# Nanobody variants against a MIP18 family-like domain-containing protein

Target sequence: MTTPTTPSPTTVADVEEAMRDVIDPELGINVVDLGLVYGIMLEQNTAVIDMTLTSAACPLTDVIEDQSAQALDGLVDGFRINWVWMPPWGPEKITSDGREQMRALGFNI

Starting nanobody, numbered sequentially along the chain: QLQLVESGGGLVQAGGSMRLSCAASRNIGNIHAGWHRQAPGKQRELVAKIYWFLYGYADSVKGRFTISRDNTKNTVYLQMNSLKVEDTAVYYCAAWDSDTVREYWGQGTQVTVSS

The two are predicted to dock like this:
Amino acid sequence: MTTPTTPSPTTVADVEEAMRDVIDPELGINVVDLGLVYGIMLEQNTAVIDMTLTSAACPLTDVIEDQSAQALDGLVDGFRINWVWMPPWGPEKITSDGREQMRALGFNI
Amino acid sequence: QLQLVESGGGLVQAGGSMRLSCAASRNIGNIHAGWHRQAPGKQRELVAKIYWFLYGYADSVKGRFTISRDNTKNTVYLQMNSLKVEDTAVYYCAAWDSDTVREYWGQGTQVTVSS
Repeated sequence: MTTPTTPSPTTVADVEEAMRDVIDPELGINVVDLGLVYGIMLEQNTAVIDMTLTSAACPLTDVIEDQSAQALDGLVDGFRINWVWMPPWGPEKITSDGREQMRALGFNI
Repeated sequence: QLQLVESGGGLVQAGGSMRLSCAASRNIGNIHAGWHRQAPGKQRELVAKIYWFLYGYADSVKGRFTISRDNTKNTVYLQMNSLKVEDTAVYYCAAWDSDTVREYWGQGTQVTVSS
């Protein structure tokens, strides 16, 4: 018999870690390591995520939103993605882990 | 669905140059695209790839081949210089299509380098 402990409040760091389960389907690399997450805020356990994409194709945003819903299920009470295009994304935003994965795909980065 | 039509292949003497083109049926923007090749009896290998302004080349072609893109023509190019007999292969274009969330391939174009 286990009694659940009172969970600590969800943090921005917890949301960011969960977003590492959200994968850009073009490259197979998570959105955090690609530098696509510009910001995360929590408003009363609702996550507000500023994100960009390398292509503004409608089916791609749907894929990312569906994955985000799965990744954040049970962690927050709700979420929304603000799609933003400023500042423009560039490859300098890719993390060191993301660059390692890009090199494995054959890119000179 | 995205259609890719390759052109520019043929016969060329060693030391010569050739440019391959891969025309896409619609705007491909900054998508992930590349060139692969398959020589007789060998596995298909990556030759060059481009994503936005990032690029990569197989070691065997560095300094001799250049990938580029002209978005006004929806076309990806492979400029091949200082060609060697070892470059003889069928060259395939591949490109990602964000509208269908999948990768597409062209039919291939033969490049034959004679000594």

Every structure and every effect on binding described here is computed rather than measured.

## CDR1 and its neighbouring loops

In the starting binder, His32 hydrogen-bonds through its backbone to target Glu26 and rests against Glu26, Leu27 and Phe107. Does H32L leave binding unchanged?

Prediction: No, modelled binding goes down. The candidate has no reliable pose, so its contacts are unknown. Leucine may be a poor substitute for the flat, polar ring.

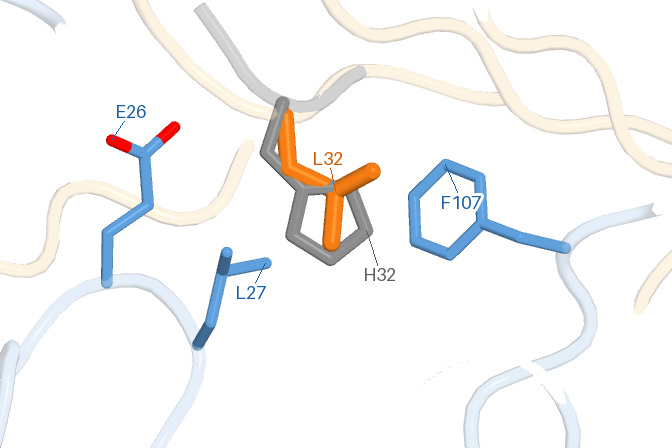
H32L on the earlier pose, with the old side chain gray, the new one orange, and target Glu26, Leu27 and Phe107 blue. Here and below, any dashes link polar atoms that lie close in one sampled model; the description keeps to bonds found in a majority of the models.

Binder Tyr55 shares a backbone-to-backbone hydrogen bond with target Asn108. Is Y55T bad news for binding?

Prediction: No, predicted binding improves greatly, and this candidate becomes the current lead. The bond persists, and binder Trp52 gains contact with target Pro91. Threonine favors extended backbones, which may suit this pairing.

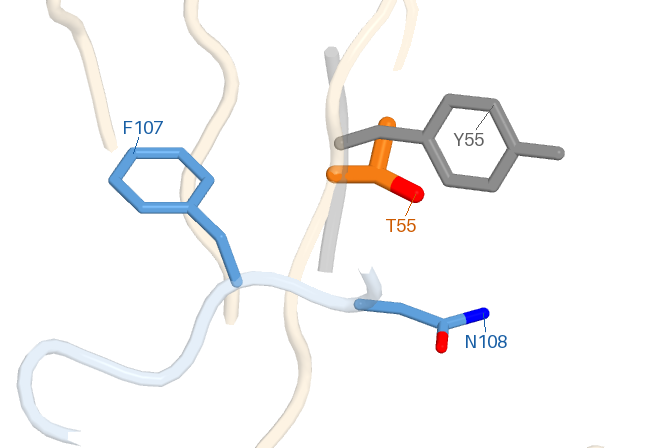
Y55T beside target Phe107 and Asn108.

In CDR3, binder Ser98 only grazes target Glu26, Ser55, Ala57, Pro59 and Leu60. Should S98M be avoided?

Prediction: Yes, expected binding drops sharply. No dependable pose emerges, but methionine may be too long for a spot with so many neighbours.

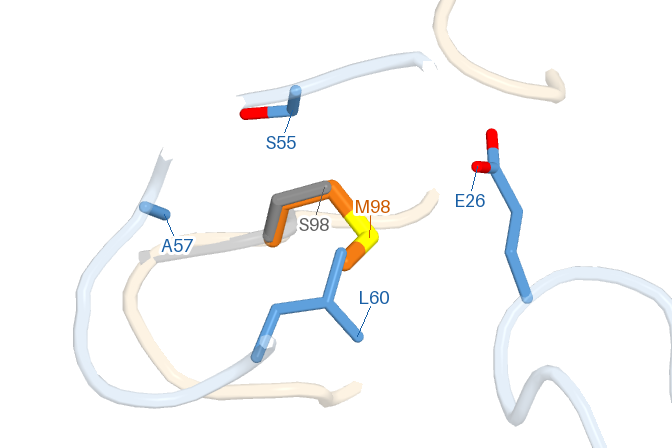
S98M on the earlier pose, near target Glu26, Ser55, Ala57 and Leu60.

Binder His32 still lies against target Glu26, Leu27 and Phe107. Does H32Y leave binding unchanged?

Prediction: No, computed binding falls steeply, and the binder's placement is uncertain. A ring alone seems insufficient, and tyrosine's may be too large.

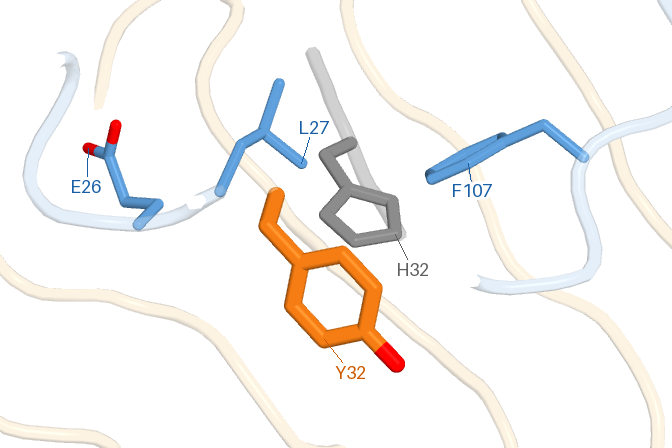
H32Y with target Glu26, Leu27 and Phe107.

In CDR2, binder Leu54 sits against the nonpolar target residues Pro91, Phe107 and Ile109. Is L54I bad news?

Prediction: Yes, modelled binding weakens. Isoleucine keeps those partners and adds target Met102, but binder His32 loses its bond to Glu26 and its contact with Leu27 and Phe107. These indirect losses may outweigh the gain.

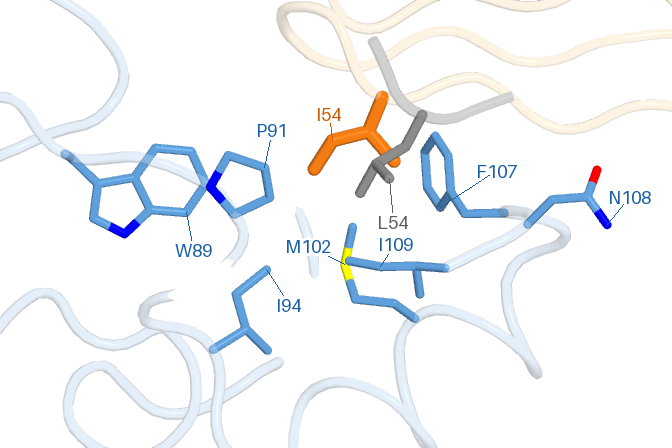
L54I among target Pro91, Met102, Phe107 and Ile109.

Binder Lys49 hydrogen-bonds to the backbone of target Leu105 and touches Phe107. Should K49R be avoided?

Prediction: Not necessarily; predicted binding is about the same, and the current lead keeps lysine. Arginine retains the Phe107 contact without the hydrogen bond, suggesting that this bond is dispensable.

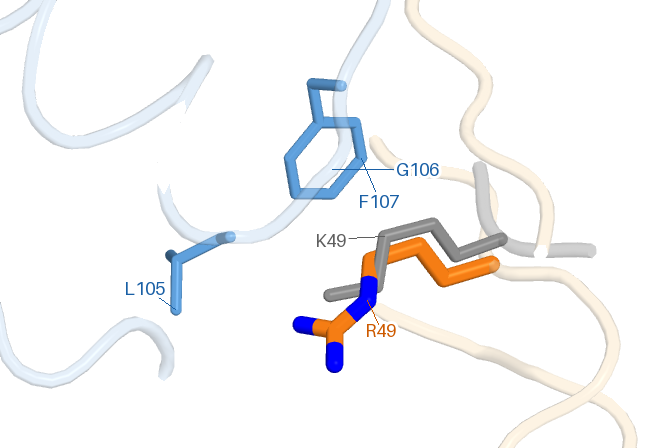
K49R beside target Leu105, Gly106 and Phe107.

Binder Ile31 makes only glancing contact with target Glu26. Does I31F leave binding unchanged?

Prediction: No, expected binding is much weaker. The candidate cannot be placed with confidence; a bulky nonpolar ring may fit badly beside the acidic Glu26.

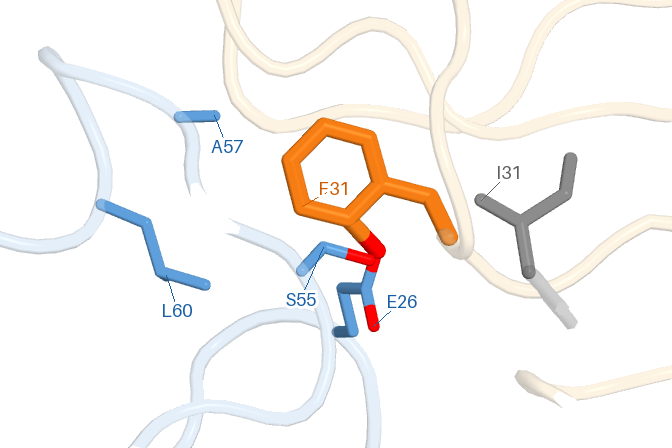
I31F near target Glu26, Ser55, Ala57 and Leu60.

The swap H32V puts a short, branched side chain where binder histidine meets target Glu26, Leu27 and Phe107. Is that bad news?

Prediction: Yes, computed binding declines. Valine merely brushes Glu26, and the binder shifts. Its Asn30 reaches target Pro59 and its Tyr51 bonds to target Asp24, but Tyr51 and Trp52 leave target Trp89, and Trp52 also leaves Pro91. Histidine probably helps set the binder's orientation.

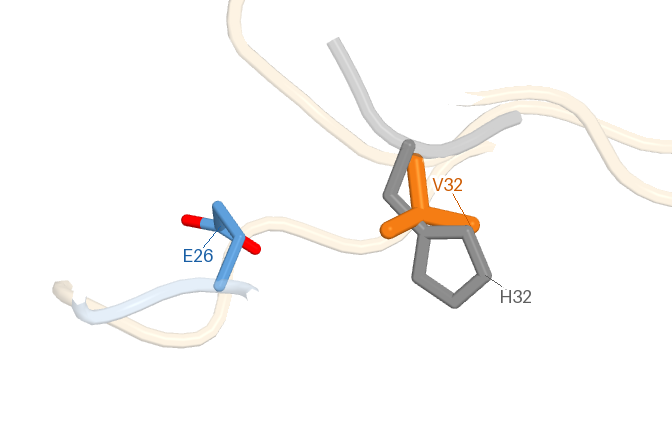
H32V beside target Glu26, with the old binder laid onto the new pose.

## The aromatic contacts and their surroundings

In the current lead, binder Tyr51 nestles against target Glu26, Leu27, Trp89 and Phe107. Should Y51F be avoided?

Prediction: No, it boosts modelled binding and joins the current lead. Phenylalanine keeps those partners and adds target Thr54 and Met102. Binder Ser98 gains a hydrogen bond to target Ser55, while binder Trp52 loses Thr54. Tyrosine's starting hydrogen bond to Thr54 is already absent after Y55T, so shedding the hydroxyl may suit this largely nonpolar site.

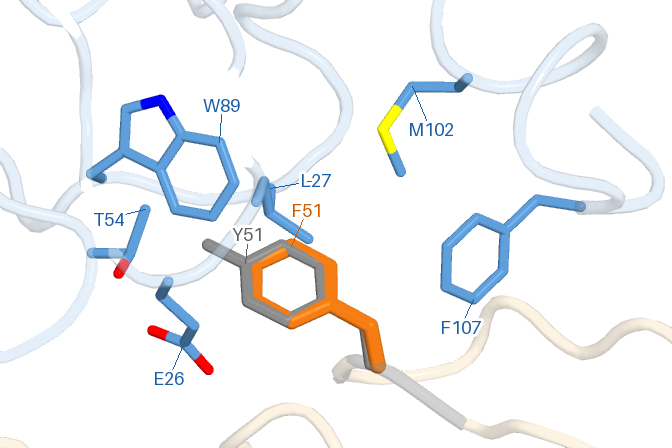
Y51F among target Glu26, Leu27, Thr54, Trp89, Met102 and Phe107.

In CDR3, binder Trp96 leans on target Pro25 and Glu26. Does W96Y leave binding unchanged?

Prediction: No, predicted binding drops a long way. Tyrosine touches the same residues, and binder His32 loses target Leu27. These contacts hardly explain so large a fall, though tryptophan's broader ring may cover the loop better.

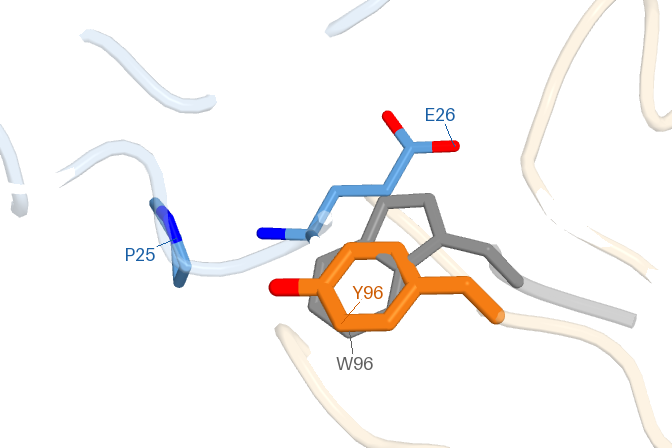
W96Y against target Pro25 and Glu26.

Binder Leu54 still contacts target Pro91, Phe107 and Ile109. Is L54M bad news?

Prediction: Yes, expected binding goes down. Methionine additionally reaches target Met102, but binder His32 loses Phe107. As with the earlier isoleucine, extra contact here may come at His32's expense.

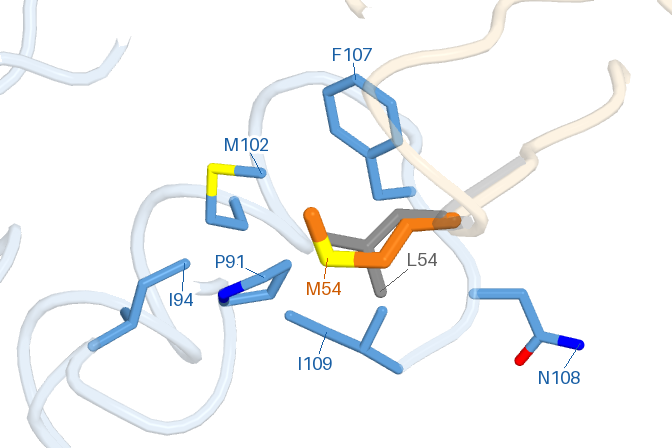
L54M with target Pro91, Met102, Phe107 and Ile109.

The binder's Leu54 has those same three partners whether position 51 is tyrosine or phenylalanine. With Phe51 in place, should L54I be avoided?

Prediction: Not necessarily; this time it is computed to be about neutral, and leucine stays. Isoleucine keeps the same partners, and binder His32 loses nothing. The cost of this swap appears to depend on its surroundings.

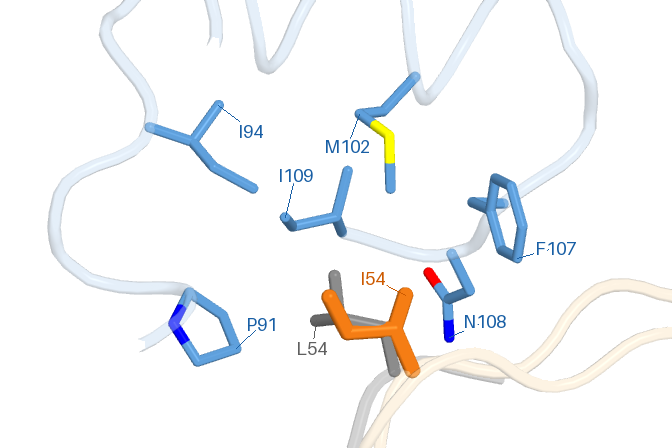
L54I near target Pro91, Met102, Phe107 and Ile109.

## The rim at CDR3 and CDR1

Binder Asp99 just skims target Ala57 and Pro59. Does D99Y leave binding unchanged?

Prediction: No, modelled binding is far weaker, with no trustworthy pose. Added bulk, lost charge or an altered loop shape could each be responsible.

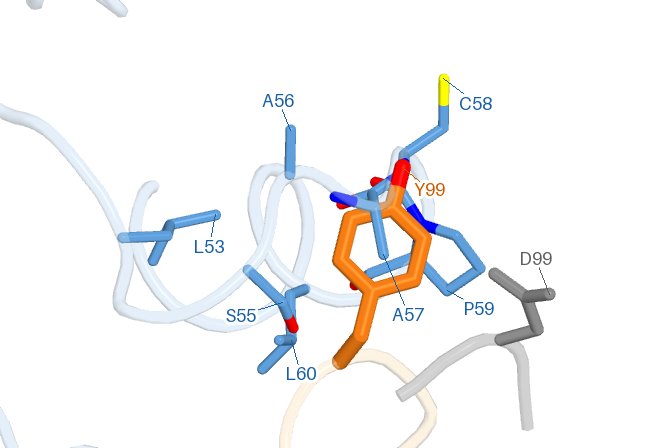
D99Y on the earlier pose, near target Ser55, Ala57, Pro59 and Leu60.

Binder Ile31 remains at the fringe of target Glu26. Is I31S bad news?

Prediction: No, it is good news for predicted binding, and the swap enters the current lead. Serine also scarcely reaches Glu26, while binder His32 loses target Leu27 and binder Ser98 loses its bond to target Ser55. The contacts do not explain the gain; a small polar residue may simply suit this edge.

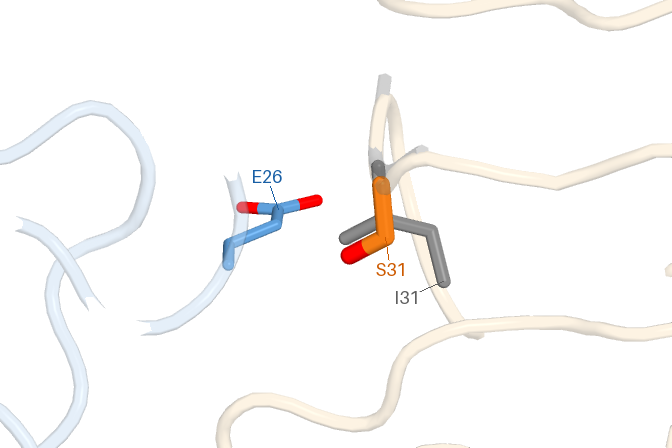
I31S beside target Glu26.

## Along CDR2

Binder Phe51 now touches target Glu26, Leu27, Thr54, Trp89 and Phe107. Should F51T be avoided?

Prediction: Yes, expected binding falls sharply. Threonine keeps only Phe107, and the binder moves, bringing its Trp52 to target Thr54 and its Phe53 to Leu27 and Trp89. Binder His32 loses its hold on Glu26, and binder Lys49 its bond to target Leu105. Neighbouring rings apparently cannot replace Phe51.

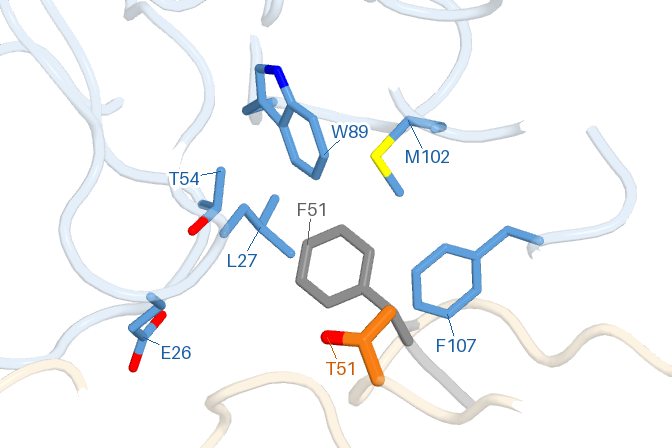
F51T among target Glu26, Leu27, Thr54, Trp89 and Phe107.

The swap F51S puts a still smaller side chain among those same target residues. Does it leave binding unchanged?

Prediction: No, computed binding is much weaker. Serine retains only Phe107. Binder Lys49 gains contact with target Leu105, and binder Trp52 trades target Gly90 and Pro91 for Thr54. Both small replacements suggest that a ring is needed to bridge the target's loops.

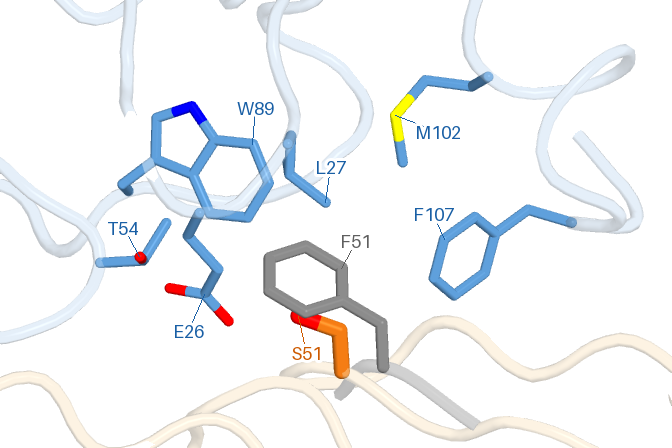
F51S with target Glu26, Leu27, Thr54, Trp89 and Phe107.

Binder Trp52 lies across target Trp89, Gly90 and Pro91. Is W52V bad news?

Prediction: Yes, modelled binding decreases. Valine touches target Thr54 and Trp89 but misses Gly90 and Pro91, although binder His32 regains Leu27. The smaller side chain probably covers too little of this stretch.

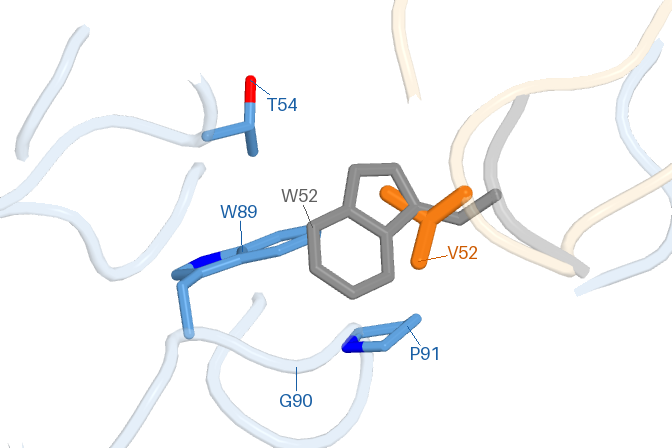
W52V beside target Thr54, Trp89, Gly90 and Pro91.

Binder Tyr57 has only marginal contact with target Gly106. Should Y57T be avoided?

Prediction: Not necessarily; predicted binding is about level, and the current lead keeps tyrosine. Threonine likewise only brushes Gly106, so the ring seems to contribute little.

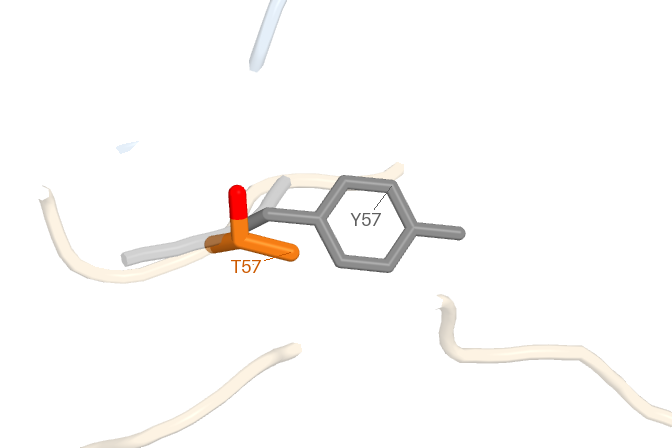
Y57T, with no target residue close enough to be drawn.

## The whole interface

The best design carries I31S/Y51F/Y55T and is predicted to bind far better than the starting nanobody.

Final sequence: QLQLVESGGGLVQAGGSMRLSCAASRNIGNSHAGWHRQAPGKQRELVAKIFWFLTGYADSVKGRFTISRDNTKNTVYLQMNSLKVEDTAVYYCAAWDSDTVREYWGQGTQVTVSS

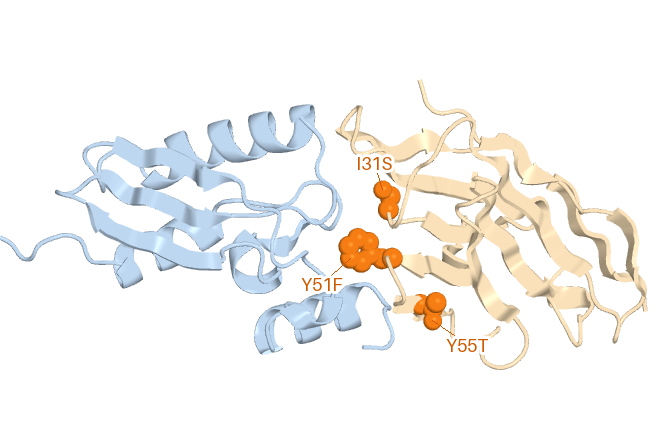
The final complex, with the target pale blue, the binder pale orange and the side chains of I31S/Y51F/Y55T as orange spheres.

The predictions favor a nonpolar, aromatic core in CDR2. Binder Phe51 bridges target Glu26, Leu27, Thr54, Trp89 and Phe107, and does best as a ring without a hydroxyl. Broad Trp52 covers target Trp89 to Pro91, with binder Phe53 also touching Pro91. Leucine at binder position 54 suits target Pro91, Phe107 and Ile109; isoleucine matches it only alongside Phe51, and methionine falls short. Threonine is strongly preferred to tyrosine at binder position 55, where the backbone pairs with target Asn108.

Around target Pro25 and Glu26, the predictions favor keeping the binder's compact, polar His32 and its wide Trp96 ring. Binder Val101 also meets target Pro25, Pro59, Leu60 and Val63, though no swap tests it. At the binder's rim, small or polar residues fare best: Ser31, Ser98 and Asp99. Arginine at 49 and threonine at 57 are tolerated.

The changes to avoid, on these predictions, are replacing His32, trading the ring at 51 for a small side chain, shrinking Trp52 or Trp96, and adding bulk at 31, 98 or 99, where light contact does not appear to mean spare room.